The target was the Rieske domain-containing protein of Plasmodiophora brassicae.

Target sequence: MSESADGYVDACALSDLPVRKGKKVEVNHRTVALFRVSDSEVYCIDEHCYHESGLLHVSDIEDMPGHSCIKCPIHGYIIDIKTGEGLYKKLNGSLASKGKCQRTHPVSVRGNRVFVKIESSRTPGTAPLLSDRFHEPNHPKYTTPMR

Starting minibinder sequence: QSSSEIRRIRRYLSDKIRRFRRLYRRHRRFLRQLQQRIRQQEQQNQQQGNQQQQQQLQQMQQQYQYLQEYFQDIFKEDLQEVQDLMAEFLSL

Predicted complex (target, then binder):
């Protein structure tokens, strides 16, 4: 049920999302993970990891220079929760980016409520992303075939 | 660096390559198993198929194509990471 004219939908109470924790919610028939980095700073990404669909909301938030990261529990894939980038550690210890792999969704914290604007491969101005395959069963499989 | 640090880095890279190969083989095995189930369903439909069973077969075929394309996309990403790490190691 959408309550906002700007496309934002009420996802949960802010008090239900502890600081430094993730929470799985369903918004507009899409399963997403909310991560609360600090008191009023919340980010939203697709719940299932782009690689092999691991559940991301259970992962701990780790801050690295320039990134707020989580690791998928299945194979340890590193995801920046702010940008949706897939990251990996170089041999020198710094992080390198594979580009955006996990779809992010705009978040608006309004009092004790967390609002999310769901985006998809069909949203104007966005490109298909690898995580869409686990969250859009009818799309984008017809526009970006794996082969 | 020290011999022990180079051995640690080499092990890290070797573990990445081994994991990459294991995942690739697992994906290929899964696709083969799904293809075998599709072939079994095709044989059953030839003998006693109805509309519901034909729709089920179409869904399995679409699932196979979808998974094949998805595994190829993931393989491309994993391969790029491994190639970049190998290039970095060779530059040490």
């Amino acid at each position: 049920m959408s309550e906002s004219a700007d496309g934002y939908v009420d996802a949960c109470a802010l008090s239900d999302l502890p600081v430094r924790k993730g929470k799985k919610v369903e918004v507009n028939h899409r399963t997403v993970a909310l991560f609360r980095v600090s008191d009023s700073e919340v980010y939203c990404i697709d719940e299932h990891c782009y690689h092999e669909s691991g559940l991301l909301h259970v992962s701990d938030i780790e801050d690295m220079p320039g990134h707020s990261c989580i690791k998928c529990p299945i194979h340890g894939y590193i995801i920046d929760i702010k940008t949706g980038e897939g990251l990996y550690k170089k041999l020198n210890g710094s992080l390198a980016s594979k580009g955006k792999c996990q779809r992010t969704h705009p978040v608006s914290v309004r009092g004790n409520r967390v609002f999310v604007k769901i985006e998809s491969s069909r949203t104007p101005g966005t490109a298909p992303l690898l995580s869409d395959r686990f969250h859009e069963p009818n799309h984008p499989k017809y526009t970006t075939p794996m082969r | 660096q020290s011999s022990s640090e180079i051995r640690r880095i080499r092990r890290y890279l070797s573990d990445k390559i081994r994991r990459f190969r294991r995942l690739y083989r697992r994906h290929r095995r899964f696709l083969r198993q799904l293809q075998q189930r599709i072939r079994q369903q095709e044989q059953q439909n030839q003998q006693q198929g109805n509309q519901q069973q034909q729709q089920q077969l179409q869904q399995m075929q679409q699932q196979y194509q979808y998974l094949q394309e998805y595994f190829q996309d993931i393989f491309k990403e994993d391969l790029q990471e491994v190639q970049d790490l190998m290039a970095e190691f060779l530059s040490l």

All structures and binding effects described here came from computational predictions of the complex, not from measurements.

## Variant 1

The binder received Leu67Gln, Glu69Met and Glu77Ser, all in helix 2. Leu67 had no steady target contact, Glu69 grazed the target's Arg133 and Lys141, and Glu77 grazed its Lys98 and Leu130.

Predicted binding was essentially unchanged, and the starting design remained the running best. Met69 packed against target Lys141, but Gln67 and Ser77 made little or no contact. These peripheral side chains probably had little to lose.

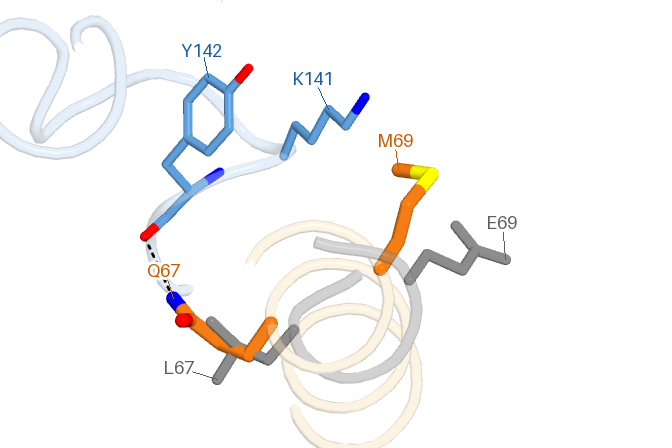
Leu67Gln and Glu69Met near target Lys141 and Tyr142, with old side chains in gray, new ones in orange and target residues in blue. These views use one predicted model apiece and draw its polar contacts as dashes; the text counts only contacts that most of the models share.

## Variant 2

Tyr12Met, Glu88Trp and Leu92Met came next. In helix 1, Tyr12 hydrogen-bonded to the target's Lys89 backbone and packed on its Leu91. In helix 2, Glu88 lay against target Lys90 and Leu91 and hydrogen-bonded to the backbone of Leu91 and Asn92. The binder's terminal Leu92 only brushed target Leu91.

This variant was expected to be a far weaker binder and was discarded. No reliable binding arrangement emerged. Removing two hydrogen-bonding side chains from one patch may have been responsible.

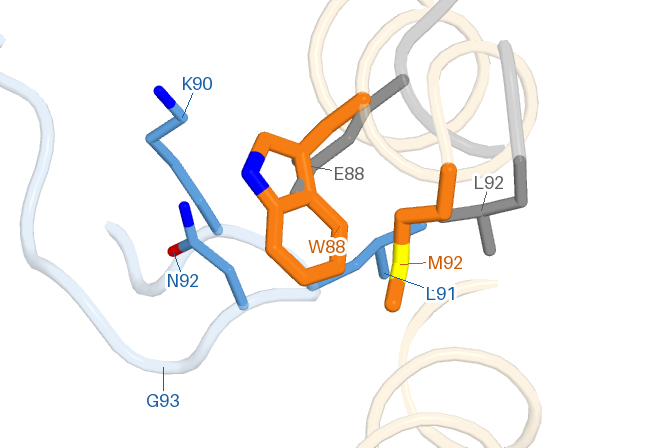
Glu88Trp and Leu92Met, overlaid on the earlier pose beside target Lys90, Leu91, Asn92 and Gly93.

## Variant 3

Helix 2 was given Glu69Asp, Gln72Tyr and Glu81Gln. Glu69 had only marginal contacts and Gln72 no steady ones, whereas Glu81 packed on the target's Tyr88 and Lys98 and formed a salt bridge with that lysine.

The mutations were predicted to destabilize the complex and were not kept. Asp69 and Tyr72 stayed clear of the target, while Gln81 retained only Tyr88. Glutamine resembles glutamate in shape but lacks its charge, so the lost salt bridge was the likeliest cause.

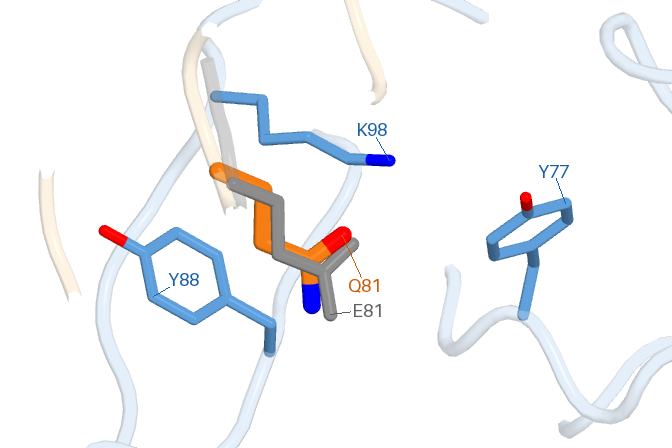
Glu81Gln with target Tyr77, Tyr88 and Lys98.

## Variant 4

Leu85Met was paired with Glu88Ile. The binder's Leu85 rested on target Tyr88, Lys90 and Leu91, one helical turn from Glu88 and its hydrogen bonds to the target backbone.

The pair was predicted to impair binding severely and was dropped. Again, the binder could not be placed with confidence. Isoleucine cannot make glutamate's hydrogen bonds, and Glu88 had also been replaced in variant 2, which cast suspicion on its loss without clearing Met85.

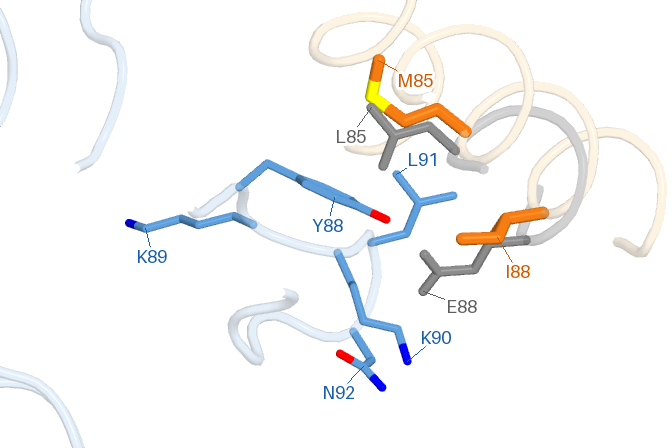
Glu88Ile and Leu85Met, overlaid on the earlier pose beside target Tyr88 through Asn92.

## Variant 5

Ile9Lys and Tyr66Trp altered opposite ends of the interface. Ile9, in helix 1, touched target Leu91. Tyr66, in helix 2, packed on the target's Arg133 and Lys141 and hydrogen-bonded to the Arg133 backbone.

The variant was expected to be a stronger binder and became the running best. Lys9 still touched target Leu91, and Trp66 gave up the hydrogen bond but covered target Arg133, Phe134 and Thr143. The binder's Asp84 and Glu88 also gained salt bridges to target Lys90. The broader ring may have helped, though neither mutation was tested alone.

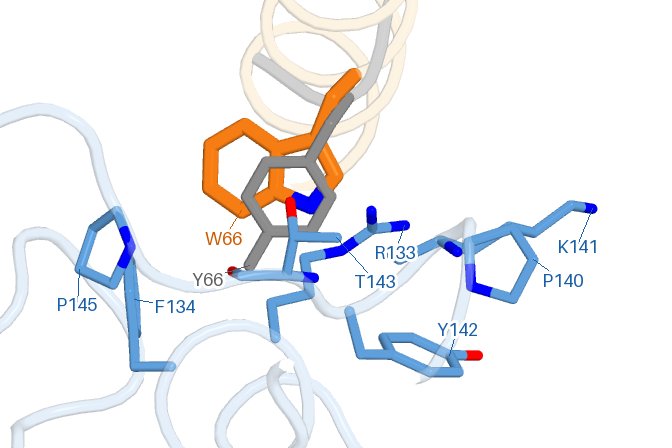
Tyr66Trp with target Arg133, Phe134, Pro140 through Thr143, and Pro145.

## Variant 6

Lys9Leu and Tyr12Asp both lay in helix 1. Lys9 contacted target Leu91, while Tyr12 packed on target Lys89 and Leu91 and hydrogen-bonded to the Lys89 backbone.

A much less stable complex was predicted, so both were rejected. Leu9 preserved the contact with target Leu91, but Asp12 made no lasting contact. Aspartate was probably too short and too polar to replace a ring against this surface.

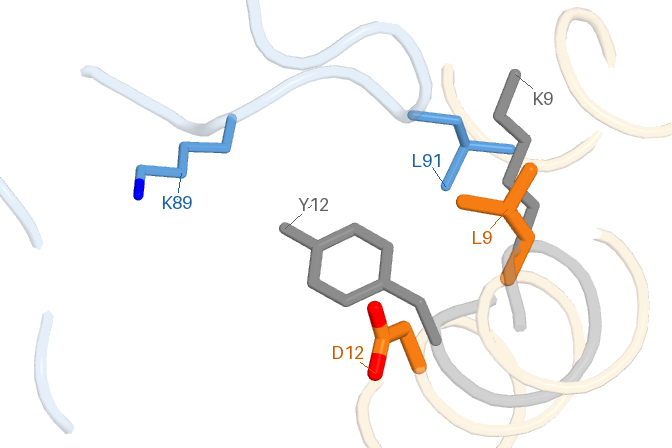
Tyr12Asp and Lys9Leu with target Lys89 and Leu91.

## Variant 7

This variant carried Trp66Lys and Ile74Val. Trp66 lay on the target's Arg133, Phe134 and Thr143, and Ile74 on its His51.

The variant was expected to bind about as well as the running best, which stayed in place. Lys66 packed along target Lys141 through Thr143 and hydrogen-bonded to the backbone of Pro140 and Thr143. Val74 touched target His51 and Leu130, while the binder's Asp73 lost its salt bridge to target Arg133. The new contacts may have offset the losses.

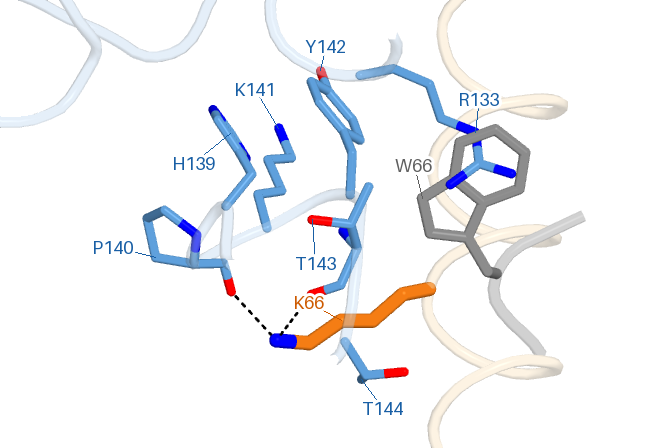
Trp66Lys with target Arg133 and His139 through Thr144.

## Variant 8

Leu23Lys in helix 1 was combined with Glu77Arg and Glu88Thr. Leu23 touched target His75, and Glu77 touched target Leu130. Glu88 held target Lys90 through a salt bridge, alongside its packing and backbone hydrogen bonds.

These mutations were predicted to impair binding and were set aside. Lys23 hydrogen-bonded to target His51 and Tyr77, and Arg77 to the backbone of target Lys98 and Lys100. Thr88, however, kept only its packing on target Leu91, and the binder's Tyr12 and Arg19 lost hydrogen bonds. The new bonds apparently did not compensate for these losses.

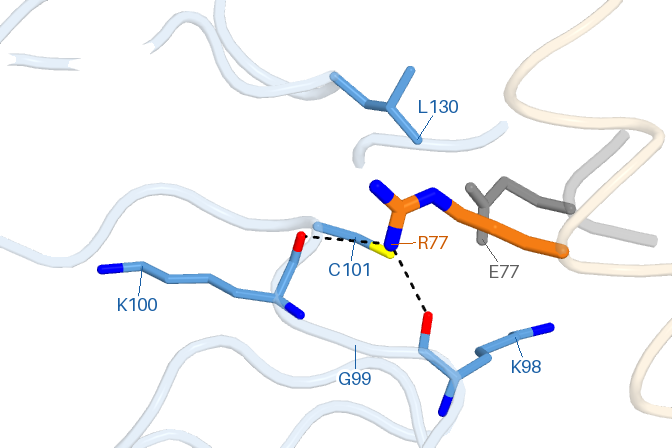
Glu77Arg with target Lys98 through Cys101 and Leu130.

## Variant 9

The mutations were Leu34Met, Tyr70His and Glu77Leu. Leu34, in helix 1, had no steady target contact, and Glu77 lay on target Leu130. Midway along helix 2, Tyr70 packed on the target's His51, Arg133 and Phe134 and hydrogen-bonded to the His51 backbone.

Together they were predicted to stabilize the complex, giving a new running best. His70 hydrogen-bonded to target Arg133 and the backbone of Tyr50 and His51, while still packing on Arg133 and Phe134. Leu77 lay against target Lys98, and Met34 made no contact. Histidine's compact ring, with two nitrogens available for hydrogen bonding, plausibly suited this partly polar site, although Leu77 could also have contributed.

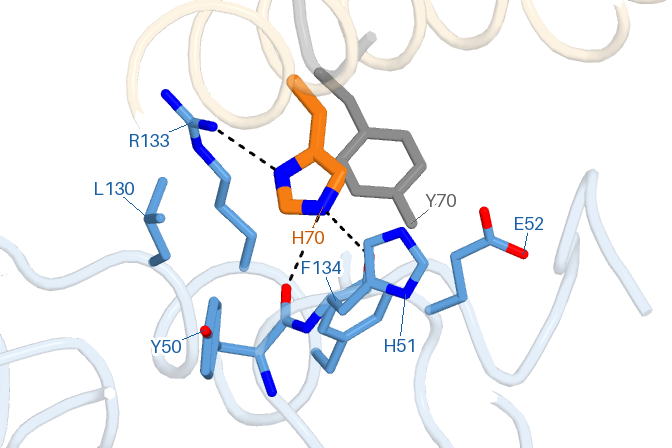
Tyr70His with target Tyr50, His51, Glu52, Leu130, Arg133 and Phe134.

## Variant 10

Glu69Ile was introduced with Phe89Tyr. The binder's Glu69 skimmed target Arg133, and its Phe89, near the end of helix 2, packed on target Leu91.

No appreciable effect on binding was predicted, and neither mutation was adopted. Both new residues repeated the old contacts, suggesting that position 69 was peripheral and that the added hydroxyl at 89 mattered little.

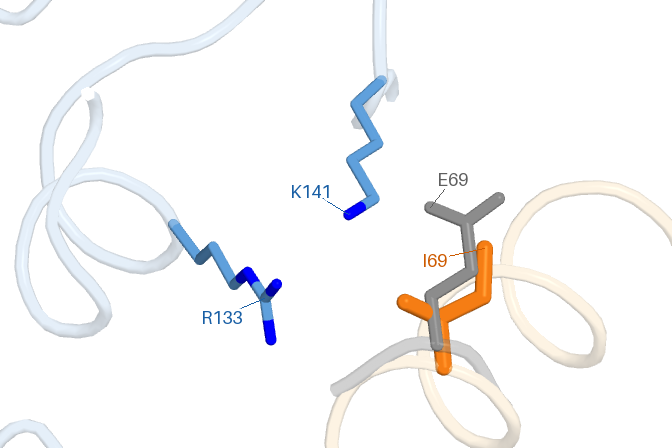
Glu69Ile with target Arg133 and Lys141.

## Variant 11

Gln63Val, His70Glu and Asp73Tyr ran along helix 2. Gln63 grazed target Thr143, and His70 linked target Arg133 to the backbone of Tyr50 and His51. Asp73 packed on target Leu130 and formed a salt bridge with Arg133.

The resulting design was expected to be a weaker binder and was not retained. Glu70 took over the salt bridge but made neither backbone hydrogen bond. Tyr73 kept only target Leu130, Val63 made no contact, and the binder's Trp66 left target Arg133 and Phe134. Charge pairing seemed a poor substitute for a ring at position 70, though the other mutations may have shared the blame.

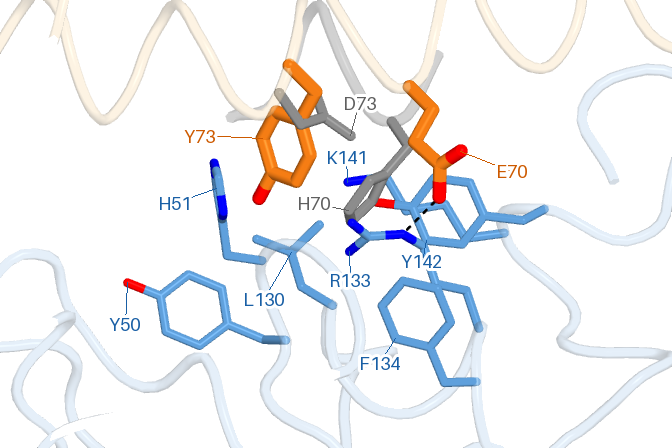
His70Glu and Asp73Tyr with target Tyr50, His51, Leu130, Arg133, Phe134, Lys141 and Tyr142.

## Variant 12

Ser4Ala accompanied Trp66Leu and Leu67Ala. Of the three binder residues, only Trp66 steadily touched the target, at Arg133, Phe134, Pro140 and Pro145.

The predicted stability of the complex hardly changed, and the running best stood. Leu66 packed on target Lys141 and Tyr142 instead, and neither alanine made contact. As in variant 7, this region appeared to offer alternative surfaces to different side chains.

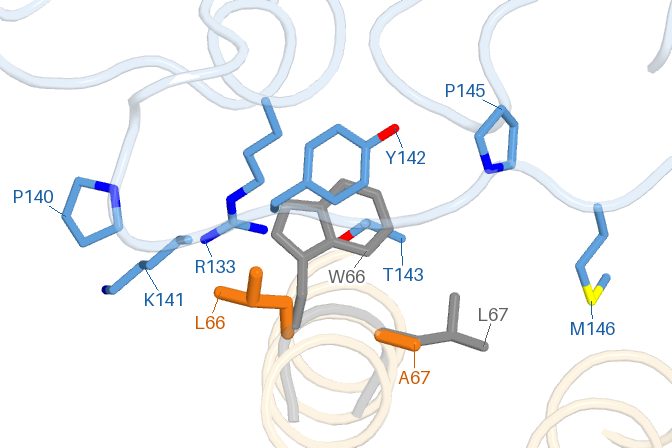
Trp66Leu and Leu67Ala with target Arg133, Pro140 through Thr143, Pro145 and Met146.

## Variant 13

Gln63Ala, Leu85Ile and Phe89Trp were tried together. Gln63 brushed target Thr143, Leu85 packed on target Tyr88, Lys90 and Leu91, and Phe89 shared that last contact.

The variant was expected to be a comparable binder and was not carried forward. Ala63 touched target Pro140, Ile85 retained target Tyr88 and Leu91, and Trp89 stayed on Leu91. The binder's Glu88 lost its salt bridge but kept its backbone hydrogen bonds, hinting that those mattered more.

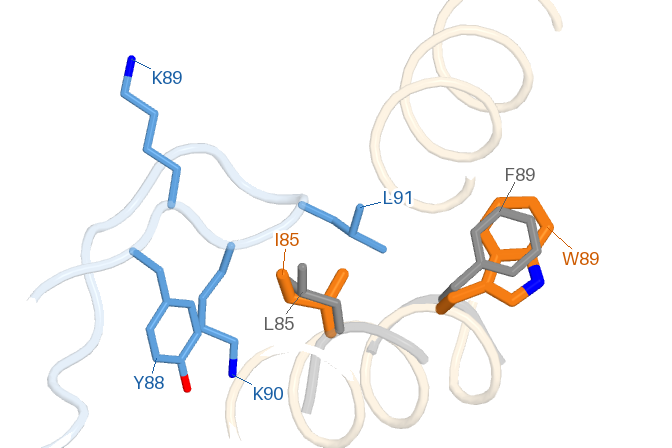
Leu85Ile and Phe89Trp with target Tyr88 through Leu91.

## Variant 14

Lys9Thr and Leu85Phe changed two binder residues that met target Leu91 from different helices. Leu85 also contacted target Tyr88 and Lys90.

Destabilization of the complex was predicted, and the pair was abandoned. Thr9 and Phe85 each touched only target Leu91, and the binder's Tyr12 lost its contacts with target Lys89 and Leu91. The bulky ring may have fitted poorly where leucine or isoleucine could sit, although an effect of Thr9 was not excluded.

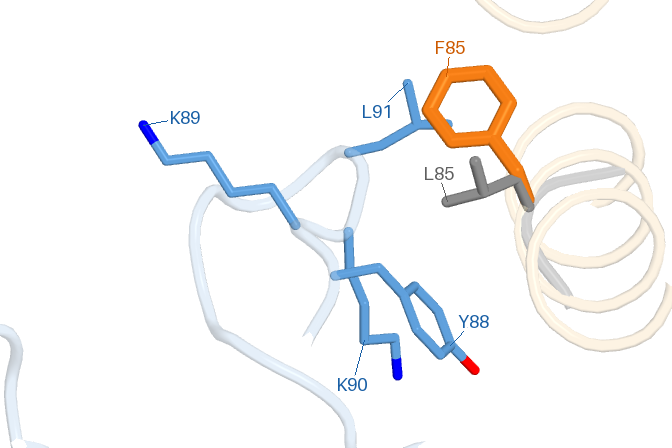
Leu85Phe with target Tyr88 through Leu91.

## Variant 15

Tyr12His was combined with Trp66Leu and Leu67Ala. Tyr12 packed on target Lys89 and Leu91 and hydrogen-bonded to the Lys89 backbone. Trp66 covered target Arg133, Phe134, Pro140 and Pro145, while Leu67 had no steady contact.

Predicted binding stayed level, leaving the running best unchanged. His12 reproduced the tyrosine's contacts, Leu66 settled on target His139 and Pro140, and Ala67 grazed target Tyr142. Unlike aspartate, histidine offered a ring that could apparently stand in for tyrosine.

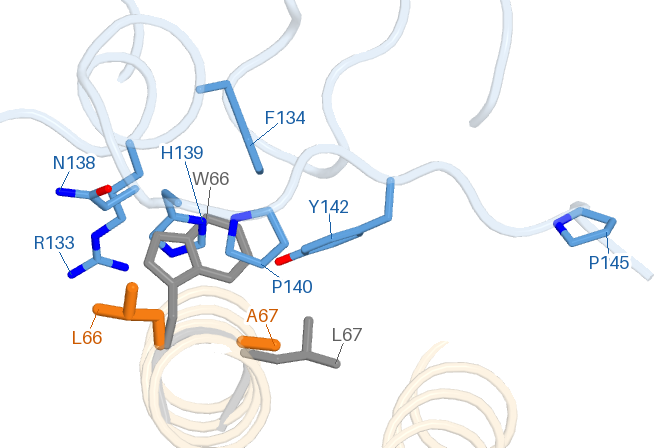
Trp66Leu and Leu67Ala with target Arg133, Phe134, Asn138, His139, Pro140, Tyr142 and Pro145.

## Variant 16

Here Tyr12His was paired with Ala87Glu. Tyr12 had its packing and hydrogen bond at target Lys89 and its contact with Leu91, whereas Ala87, in helix 2, did not engage the target.

The mutations were predicted to be roughly neutral for binding and were not kept. Glu87 made no steady contact. His12 packed on target Lys89 and Leu91 without the hydrogen bond, suggesting that the ring's packing was the more important feature.

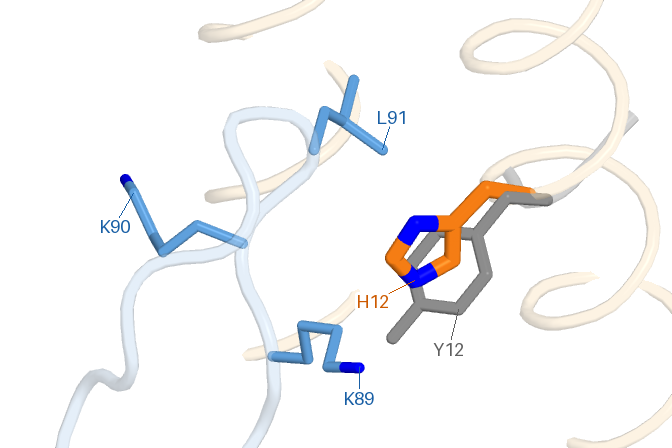
Tyr12His with target Lys89, Lys90 and Leu91.

## The final design

Variant 9 was the best overall, carrying Ile9Lys, Leu34Met, Tyr66Trp, Tyr70His and Glu77Leu. Its interface was modelled with confidence, and it was expected to be a much stronger binder than the starting design.

Final sequence: QSSSEIRRKRRYLSDKIRRFRRLYRRHRRFLRQMQQRIRQQEQQNQQQGNQQQQQQLQQMQQQYQWLQEHFQDIFKLDLQEVQDLMAEFLSL

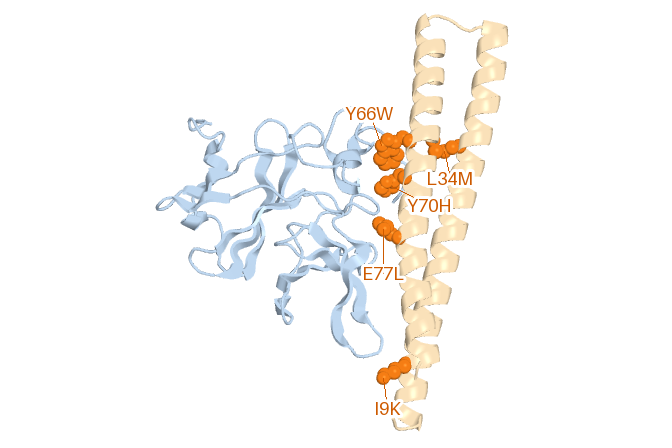
The final complex, with the target in pale blue, the binder in pale orange and the side chains that differ from the start as orange spheres.

## What the predictions favored

Around target Tyr88 through Asn92, the predictions favored a binder with a ring at position 12 (tyrosine or histidine), leucine or isoleucine at 85, an aromatic residue at 89, and glutamate at 88 to hydrogen-bond to the backbone. Acidic residues at binder positions 78, 81 and 84 complemented target Lys98 and Lys90.

Near target Tyr50, His51 and Arg133, they favored histidine at binder position 70, supported by Asp73 and nonpolar Ile74, with leucine at 77 against target Lys98. The binder's Arg19, Arg26 and His27 made polar contacts with target Glu52 and His75 but were never varied. Position 66 accepted tryptophan, leucine or lysine, and positions 67 and 69 appeared to matter little.

Because mutations always came in groups, the warnings remained inferences. The predictions argued against replacing the binder's Glu88, removing the ring at 12, neutralizing Glu81, placing phenylalanine at 85, or exchanging His70 and Asp73 for glutamate and tyrosine.